User: The target is the Activator of Hsp90 ATPase homologue 1/2-like C-terminal domain-containing protein from Bacteroidota, possibly just one domain of it.

Target sequence: MKDFKKYYIIPADPQDVYNAITNPLTLELWTGDPATMSTEPGSEFSLWEDSIVGKNLEFEENKKIVQQWYFDGQDEPSIVTIKLHAHDDGTSVEIRHTNIPDDAYNDITEGWVNSYLSGLDDFFGTL

Starting minibinder: SRRYKSASEAAKAFVEGVKASINSLDERERKRLLEMLEKLLEDADYYKVDEEEVKELIEKLKSQ

Predicted structure:
Amino acid sequence: MKDFKKYYIIPADPQDVYNAITNPLTLELWTGDPATMSTEPGSEFSLWEDSIVGKNLEFEENKKIVQQWYFDGQDEPSIVTIKLHAHDDGTSVEIRHTNIPDDAYNDITEGWVNSYLSGLDDFFGTL
Amino acid sequence: SRRYKSASEAAKAFVEGVKASINSLDERERKRLLEMLEKLLEDADYYKVDEEEVKELIEKLKSQ
């Protein structure tokens, strides 16, 4: 099990970044794939045609999202904490992902950078 | 200068994109856009989109 942490500047206000992570239409707009999502604690979610599935644990509007991401055969839950910090250039998105299975670590960390964070960056139109 | 696109601006651009492509969609694209428009209609107040315009697009996609 390994952990991942990253800060990434998204050129949008925290409210808009929060919406892009929690609203199912906005998720589909930037991911390009069907998504299941809500802000009800305990609700299950799905991203990228079930490539990422999990359960929502906690929400702080415009500030924090906490999720469990599901992995097969896992003893300890894998927890994602996304914190949104106002920044002069938009939002500093803080990703903390704990207990990533060793055999999934490279795929998950590359996905964070190249799909999730890069996708949000492209969606809000940085040049 | 830092300009940020809002979720409303993104949704409006999505609606304009549907209008621009509506006569050239394949079946898979049509079904996907229909599902997205129906989700958009559920939250039209949040996205600041015109509900009647979205309903008209939904009807047009269903008639194809």

How does this design sit on the target?

Expert: The 64-residue binder has no reliably predicted position on it. All structures and binding effects here are computed, so they are plausible estimates rather than measurements. Each mutant is made from and compared with the template, the best design so far, which begins as this one.

User: What does Y4→T/A10→L/K39→L/D43→N do?

Expert: This mutant is predicted to bind worse. It trims an aromatic in the binder's opening loop, enlarges an alanine in helix 1 and removes two charges from helix 2. Neither design docks convincingly, so contacts cannot explain the decline.

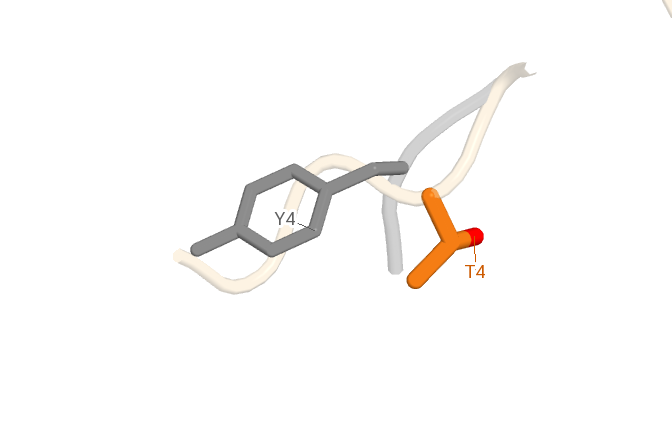
Binder edit Y4→T has no target residue near enough to draw; close-ups show old side chains in gray, new ones in orange and target residues in blue. Only one of the repeated predictions is pictured each time, with dashes for its possible hydrogen bonds; the text goes by what most predictions agree on, which may be fewer bonds.

User: And K39→Y?

Expert: It is expected to hurt. A flexible cation on helix 2 becomes a neutral aromatic, but the binder's placement remains too uncertain to identify partners for either.

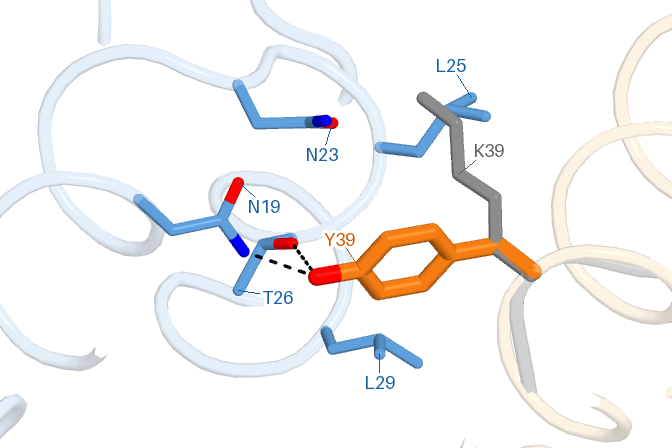
Binder edit K39→Y with target N19, N23, L25, T26 and L29.

User: How about M36→I?

Expert: The mutant is inferior by the score. Isoleucine keeps this helix 2 position hydrophobic, though its branched side chain may suit a helix less well. No dependable pose supports that inference.

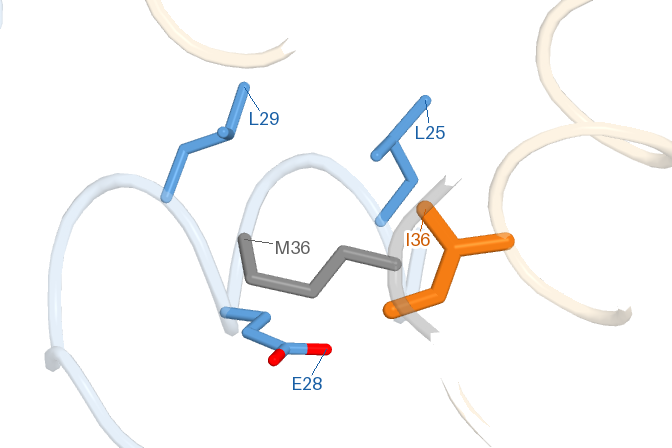
Binder edit M36→I with target L25, E28 and L29.

User: What comes of R2→V/R32→L?

Expert: Predicted binding is about the same, so the template stays. Hydrophobic residues replace arginines in the opening loop and helix 2 without settling the binder anywhere.

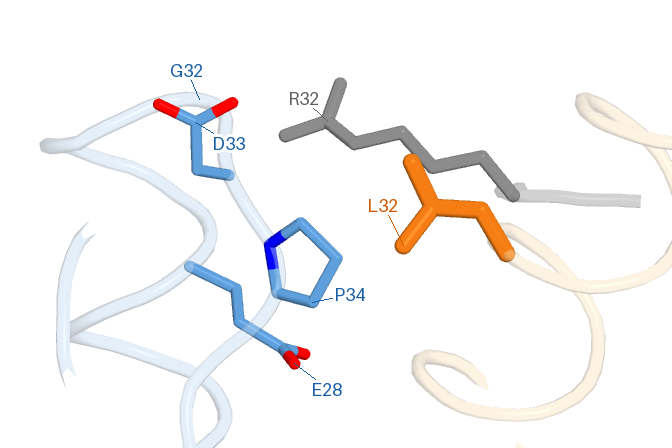
Binder edit R32→L with target E28, G32, D33 and P34.

User: What about M36→R?

Expert: It is expected to reduce affinity. A charge replaces a hydrophobic side chain on helix 2, but with the docking unresolved, the cause is unclear.

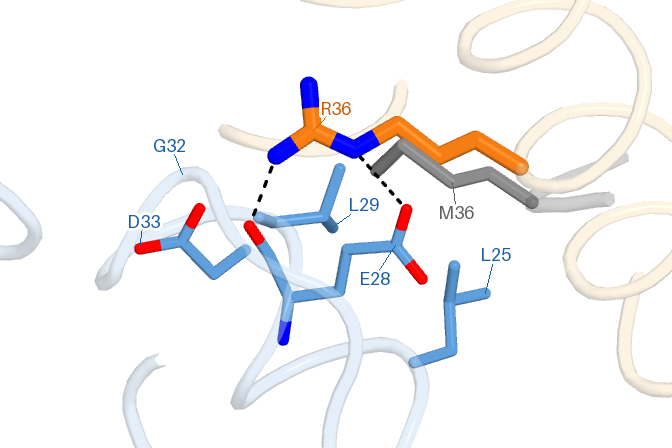
Binder edit M36→R with target L25, E28, L29, G32 and D33.

User: And R2→K?

Expert: This mutant is predicted to bind far better and becomes the template. A defined pose emerges, with the opening loop along target D122 to F124, binder F14 against target L29, and helix 2 over target P24, L25 and E28. Binder K2 itself keeps the positive charge and only grazes target D122, which hardly explains so large a gain.

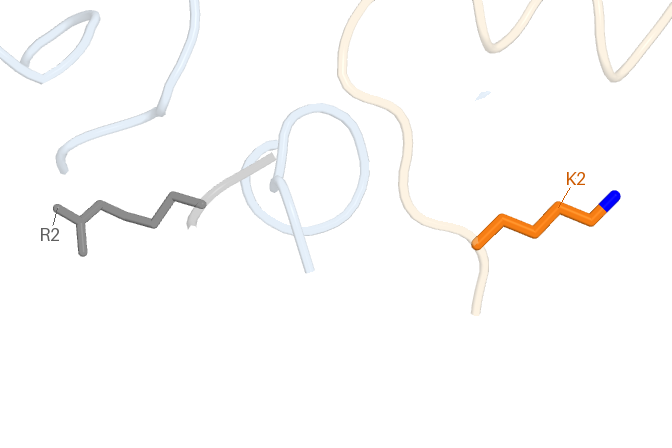
Binder edit R2→K, with no target residue near enough to draw.

User: What does E35→R do to this template?

Expert: It is expected to hurt greatly. Binder E35, on helix 2, has no lasting target partner, yet reversing its charge leaves the whole pose uncertain. Its contacts do not account for that.

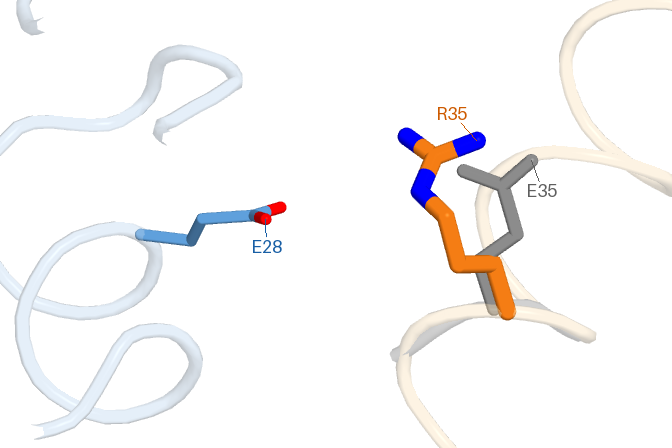
Binder edit E35→R with target E28.

User: How does K5→E/F14→A/K39→E/Y47→N fare?

Expert: It is predicted to bind far worse, with no clear docking. In the template, binder K5 brushes target F123 to G125, and binder F14 rests on target L29. Binder K39 forms a salt bridge with target E28, while binder Y47 hydrogen-bonds to target N23 and T26. Removing both rings and facing acid with acid could each be costly, but their effects cannot be separated.

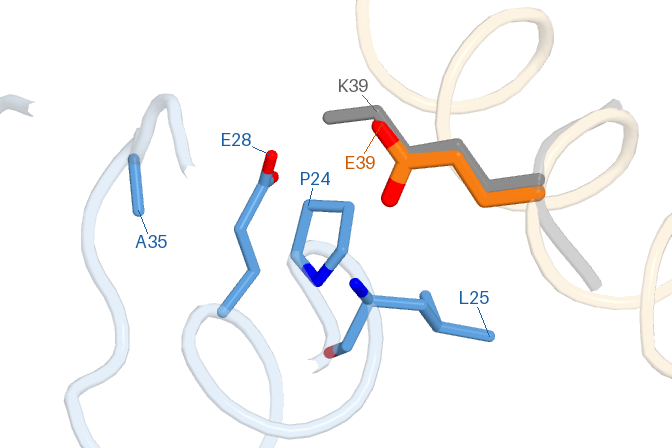
Binder edit K39→E with target P24, L25, E28 and A35.

User: And K2→R/E35→R?

Expert: The pair is far inferior by the score. Binder R2 hydrogen-bonds to the backbone of target P11, and binder R35 gains a salt bridge with target E28 and packing against target P34. However, binder R3 loses its packing and salt bridge with target D122, and binder Y4 its backbone hydrogen bond with target F123. Those losses may outweigh the gains.

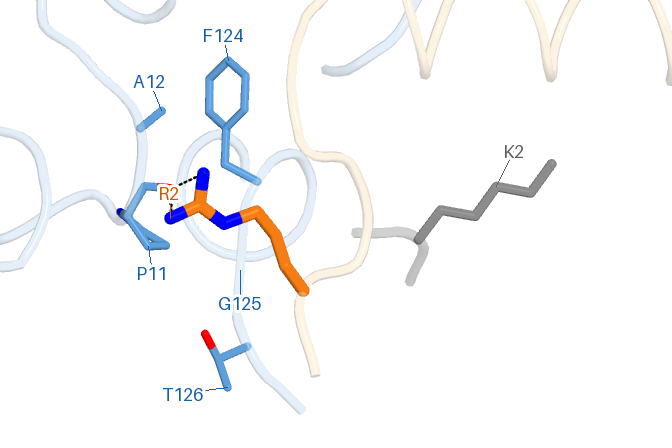
Binder edit K2→R with target P11, A12, F124, G125 and T126.

User: What about R3→M/Y4→W/S6→T/F14→D?

Expert: These edits are expected to reduce affinity sharply, and the pose becomes unreliable. In the template's loop, R3 pairs with target D122, Y4 lies against target F123, and S6 makes only glancing contact. Methionine cannot keep that salt bridge, and aspartate at binder position 14 is a poor partner for the hydrophobic target L29, though no single edit can be blamed.

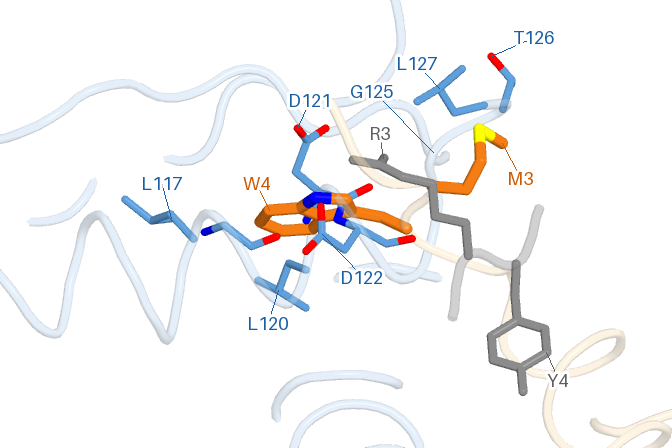
Binder edits Y4→W/R3→M with target residues including D121, D122, G125 and L127.

User: What happens with N23→D/M36→R/K39→Y/E42→K?

Expert: The mutant is predicted to bind far worse, in a shifted pose. The salt bridge to target E28 passes from binder position 39 to 36, and both still touch target L25. Binder positions 23 and 42 have no steady partners before or after. New contacts form elsewhere, but binder Y4, R32 and Y46 lose packing on target F123, D33 and N19, respectively, suggesting a poorer overall fit.

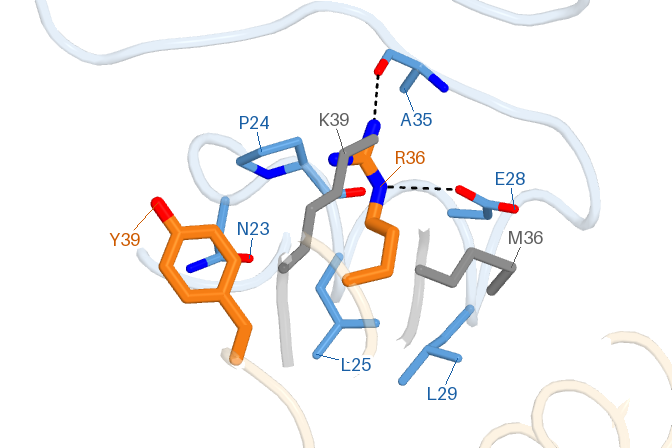
Binder edits M36→R/K39→Y with target residues including P24, L25, E28 and L29.

User: And K39→Y alone, on the current template?

Expert: It is expected to hurt badly. Binder K39 lies across target P24 and L25 and pairs with target E28. Tyrosine cannot supply that charge, which may be why the binder no longer finds a definite position.

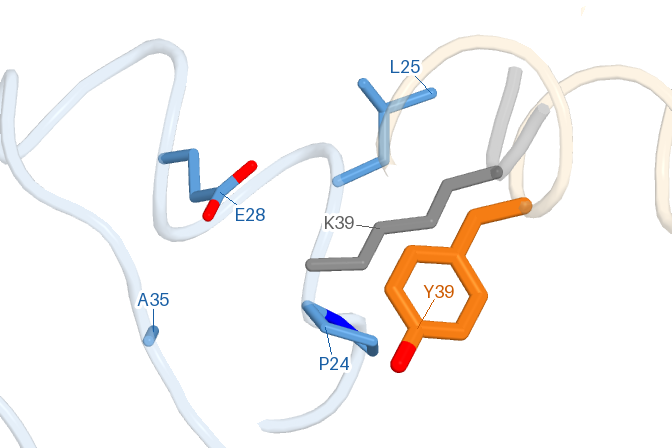
Binder edit K39→Y with target P24, L25, E28 and A35.

User: How about S6→T/M36→R/K39→Y/L40→G?

Expert: This mutant is far inferior by the score and cannot be placed reliably. Binder S6 only skims the target, but binder M36, K39 and L40 all cover target L25 in the template. Changing them together probably disrupts that patch, and glycine may also loosen helix 2.

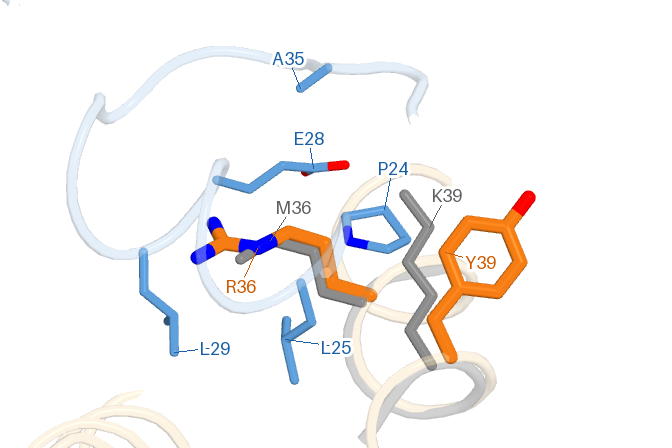
Binder edits M36→R/K39→Y with target P24, L25, E28, L29 and A35.

User: What does K2→R/E35→R/K39→Y/K55→R do?

Expert: It is expected to enhance affinity greatly, and all four edits enter the template. Binder R35 forms a salt bridge with target E28 and leans on target P34, while binder Y39 keeps only the lysine's packing on target P24. The restored binder R2 lightly touches target D122 and F123, and position 55 on helix 3 still has no regular partner. Among other changes, binder A7 gains a backbone hydrogen bond to target D16 and binder M36 reaches target L29, while binder R3 loses its salt bridge.

Plausibly, R35 takes over the charge pairing and makes tyrosine acceptable. E35→R and K39→Y are each expected to hurt alone, so context matters, but a contribution from K55→R cannot be excluded.

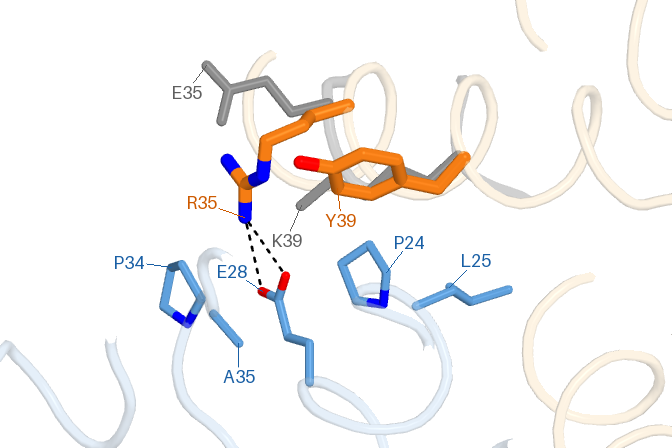
Binder edits K39→Y/E35→R with target P24, L25, E28, P34 and A35.

User: And R32→E?

Expert: The mutant is predicted to bind far worse and loses its defined pose. Binder R32, on helix 2, forms a salt bridge with target E28 and hydrogen-bonds to the backbone of target G32. Glutamate would likely forfeit both and be repelled by that acidic surface.

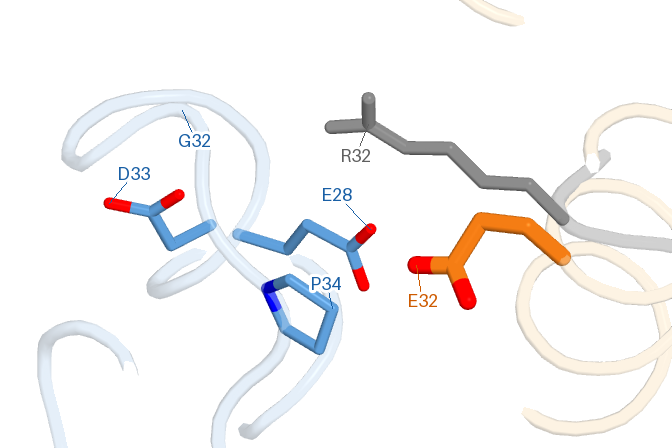
Binder edit R32→E with target E28, G32, D33 and P34.

User: What comes of A10→W/Y39→M?

Expert: Together they are expected to reduce affinity steeply. Binder W10 keeps alanine's packing on target F123 and adds a hydrogen bond to its backbone, while binder M39 touches target L25 as well as P24. But binder R3 loses its contacts with target D121, D122 and G125. The bulky tryptophan may displace the opening loop, although its effect is not isolated.

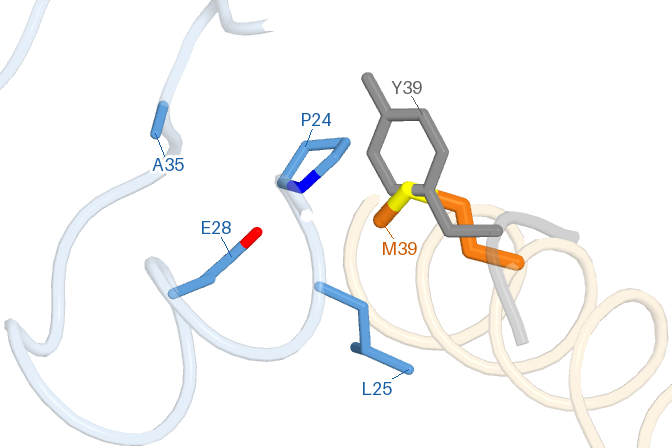
Binder edit Y39→M with target P24, L25, E28 and A35.

User: How does R32→K/Y39→K fare?

Expert: It is far inferior by the score, with no trustworthy pose. Lysine keeps the charge at binder position 32 but may be unable to engage target E28 and the G32 backbone together, as arginine's broad tip does. The binder's ring against target P24 also goes, so either edit could matter.

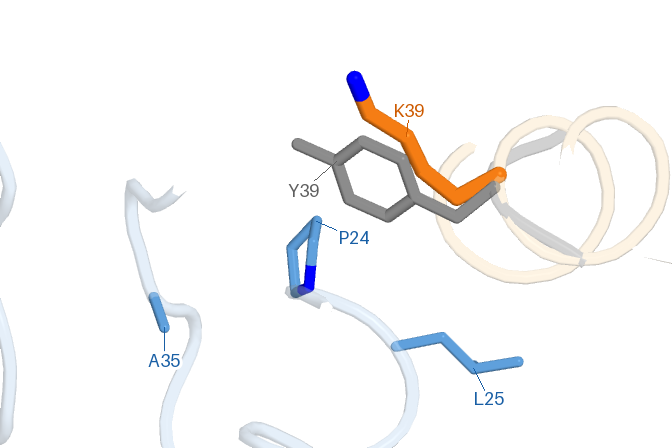
Binder edit Y39→K with target P24, L25 and A35.

User: What about N23→G/E42→K?

Expert: The pair is expected to help and is carried into the template. Neither binder position makes persistent target contact before or after, so the reason is uncertain. Glycine may relax the loop before helix 2, and lysine on that helix may better complement the target's acidic surface from a distance.

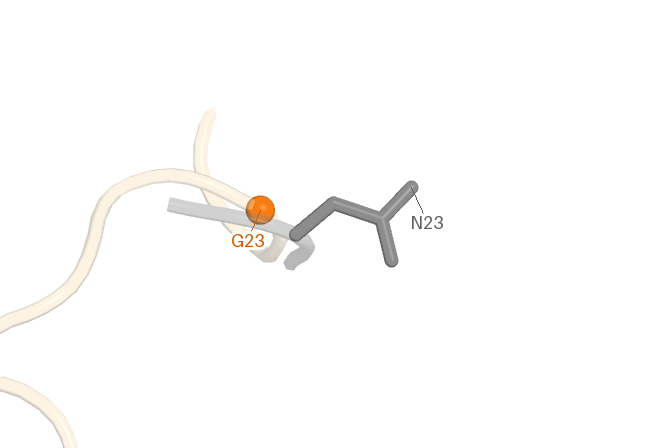
Binder edit N23→G, with no target residue near enough to draw.

User: And R2→L/R32→Q/R35→K/Y39→Q?

Expert: This mutant is predicted to bind far worse, and its placement becomes uncertain. In the template, R2 hydrogen-bonds to the backbone of target P11, R32 and R35 both pair with target E28, and Y39 covers target P24. The replacements offer less positive charge and no ring, probably weakening several contacts at once.

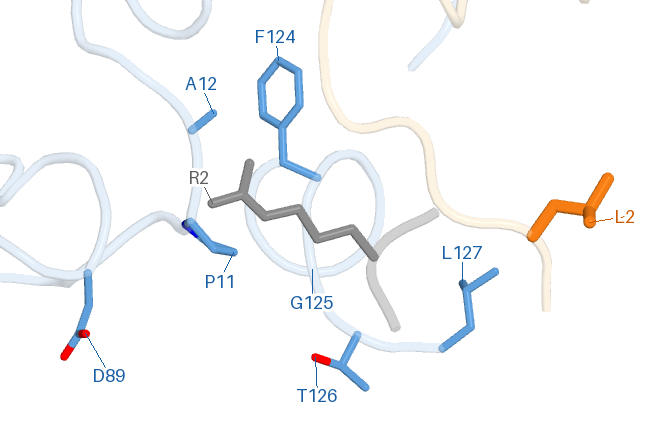
Binder edit R2→L with target residues including P11, A12, F124 and G125.

User: Which design is best overall?

Expert: It is the starting design with N23→G/E35→R/K39→Y/E42→K/K55→R, which is predicted to bind far better than the original and has a confidently modelled interface.

Final sequence: SRRYKSASEAAKAFVEGVKASIGSLDERERKRLLRMLEYLLKDADYYKVDEEEVRELIEKLKSQ

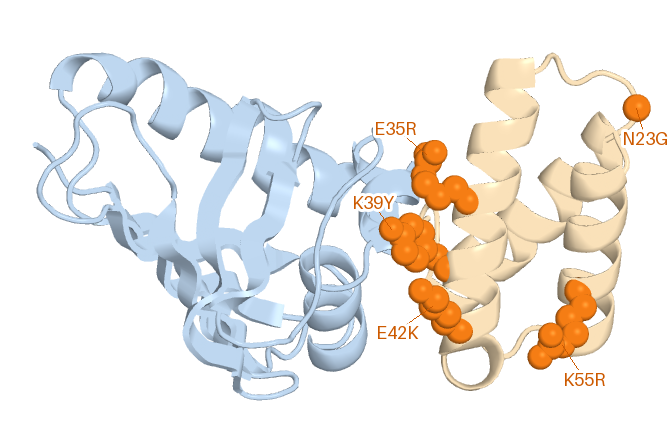
The whole final complex, with the target in pale blue, the binder in pale orange and side chains that differ from the start as orange spheres.

User: What does this target want from a binder?

Expert: The predictions favor a hydrophobic core bordered by positive charge and hydrogen bonds. Binder F14, M36 and L40 cover target L25 and L29. Arginines at binder positions 32 and 35 pair with target E28, and binder Y39 rests on target P24, though R35 and Y39 are favored only together, in designs also carrying R55. Binder D43, Y46 and Y47 supply hydrogen bonds around target Q15, N19, N23 and T26, although none is varied alone.

The binder's opening loop, S1 to Y4, follows the target's C-terminal stretch largely through backbone hydrogen bonds. Nearby, the small binder A10 fits against target F123, and the backbone of binder A7 bonds to target D16.

The predictions argue against an acid at binder position 32 and, less firmly because the edits come in groups, against bulk at 10 or stripping the hydrophobic side chains at 14, 36, 40 and 47. They also disfavor adding local contacts at the cost of the opening loop's hold on the target.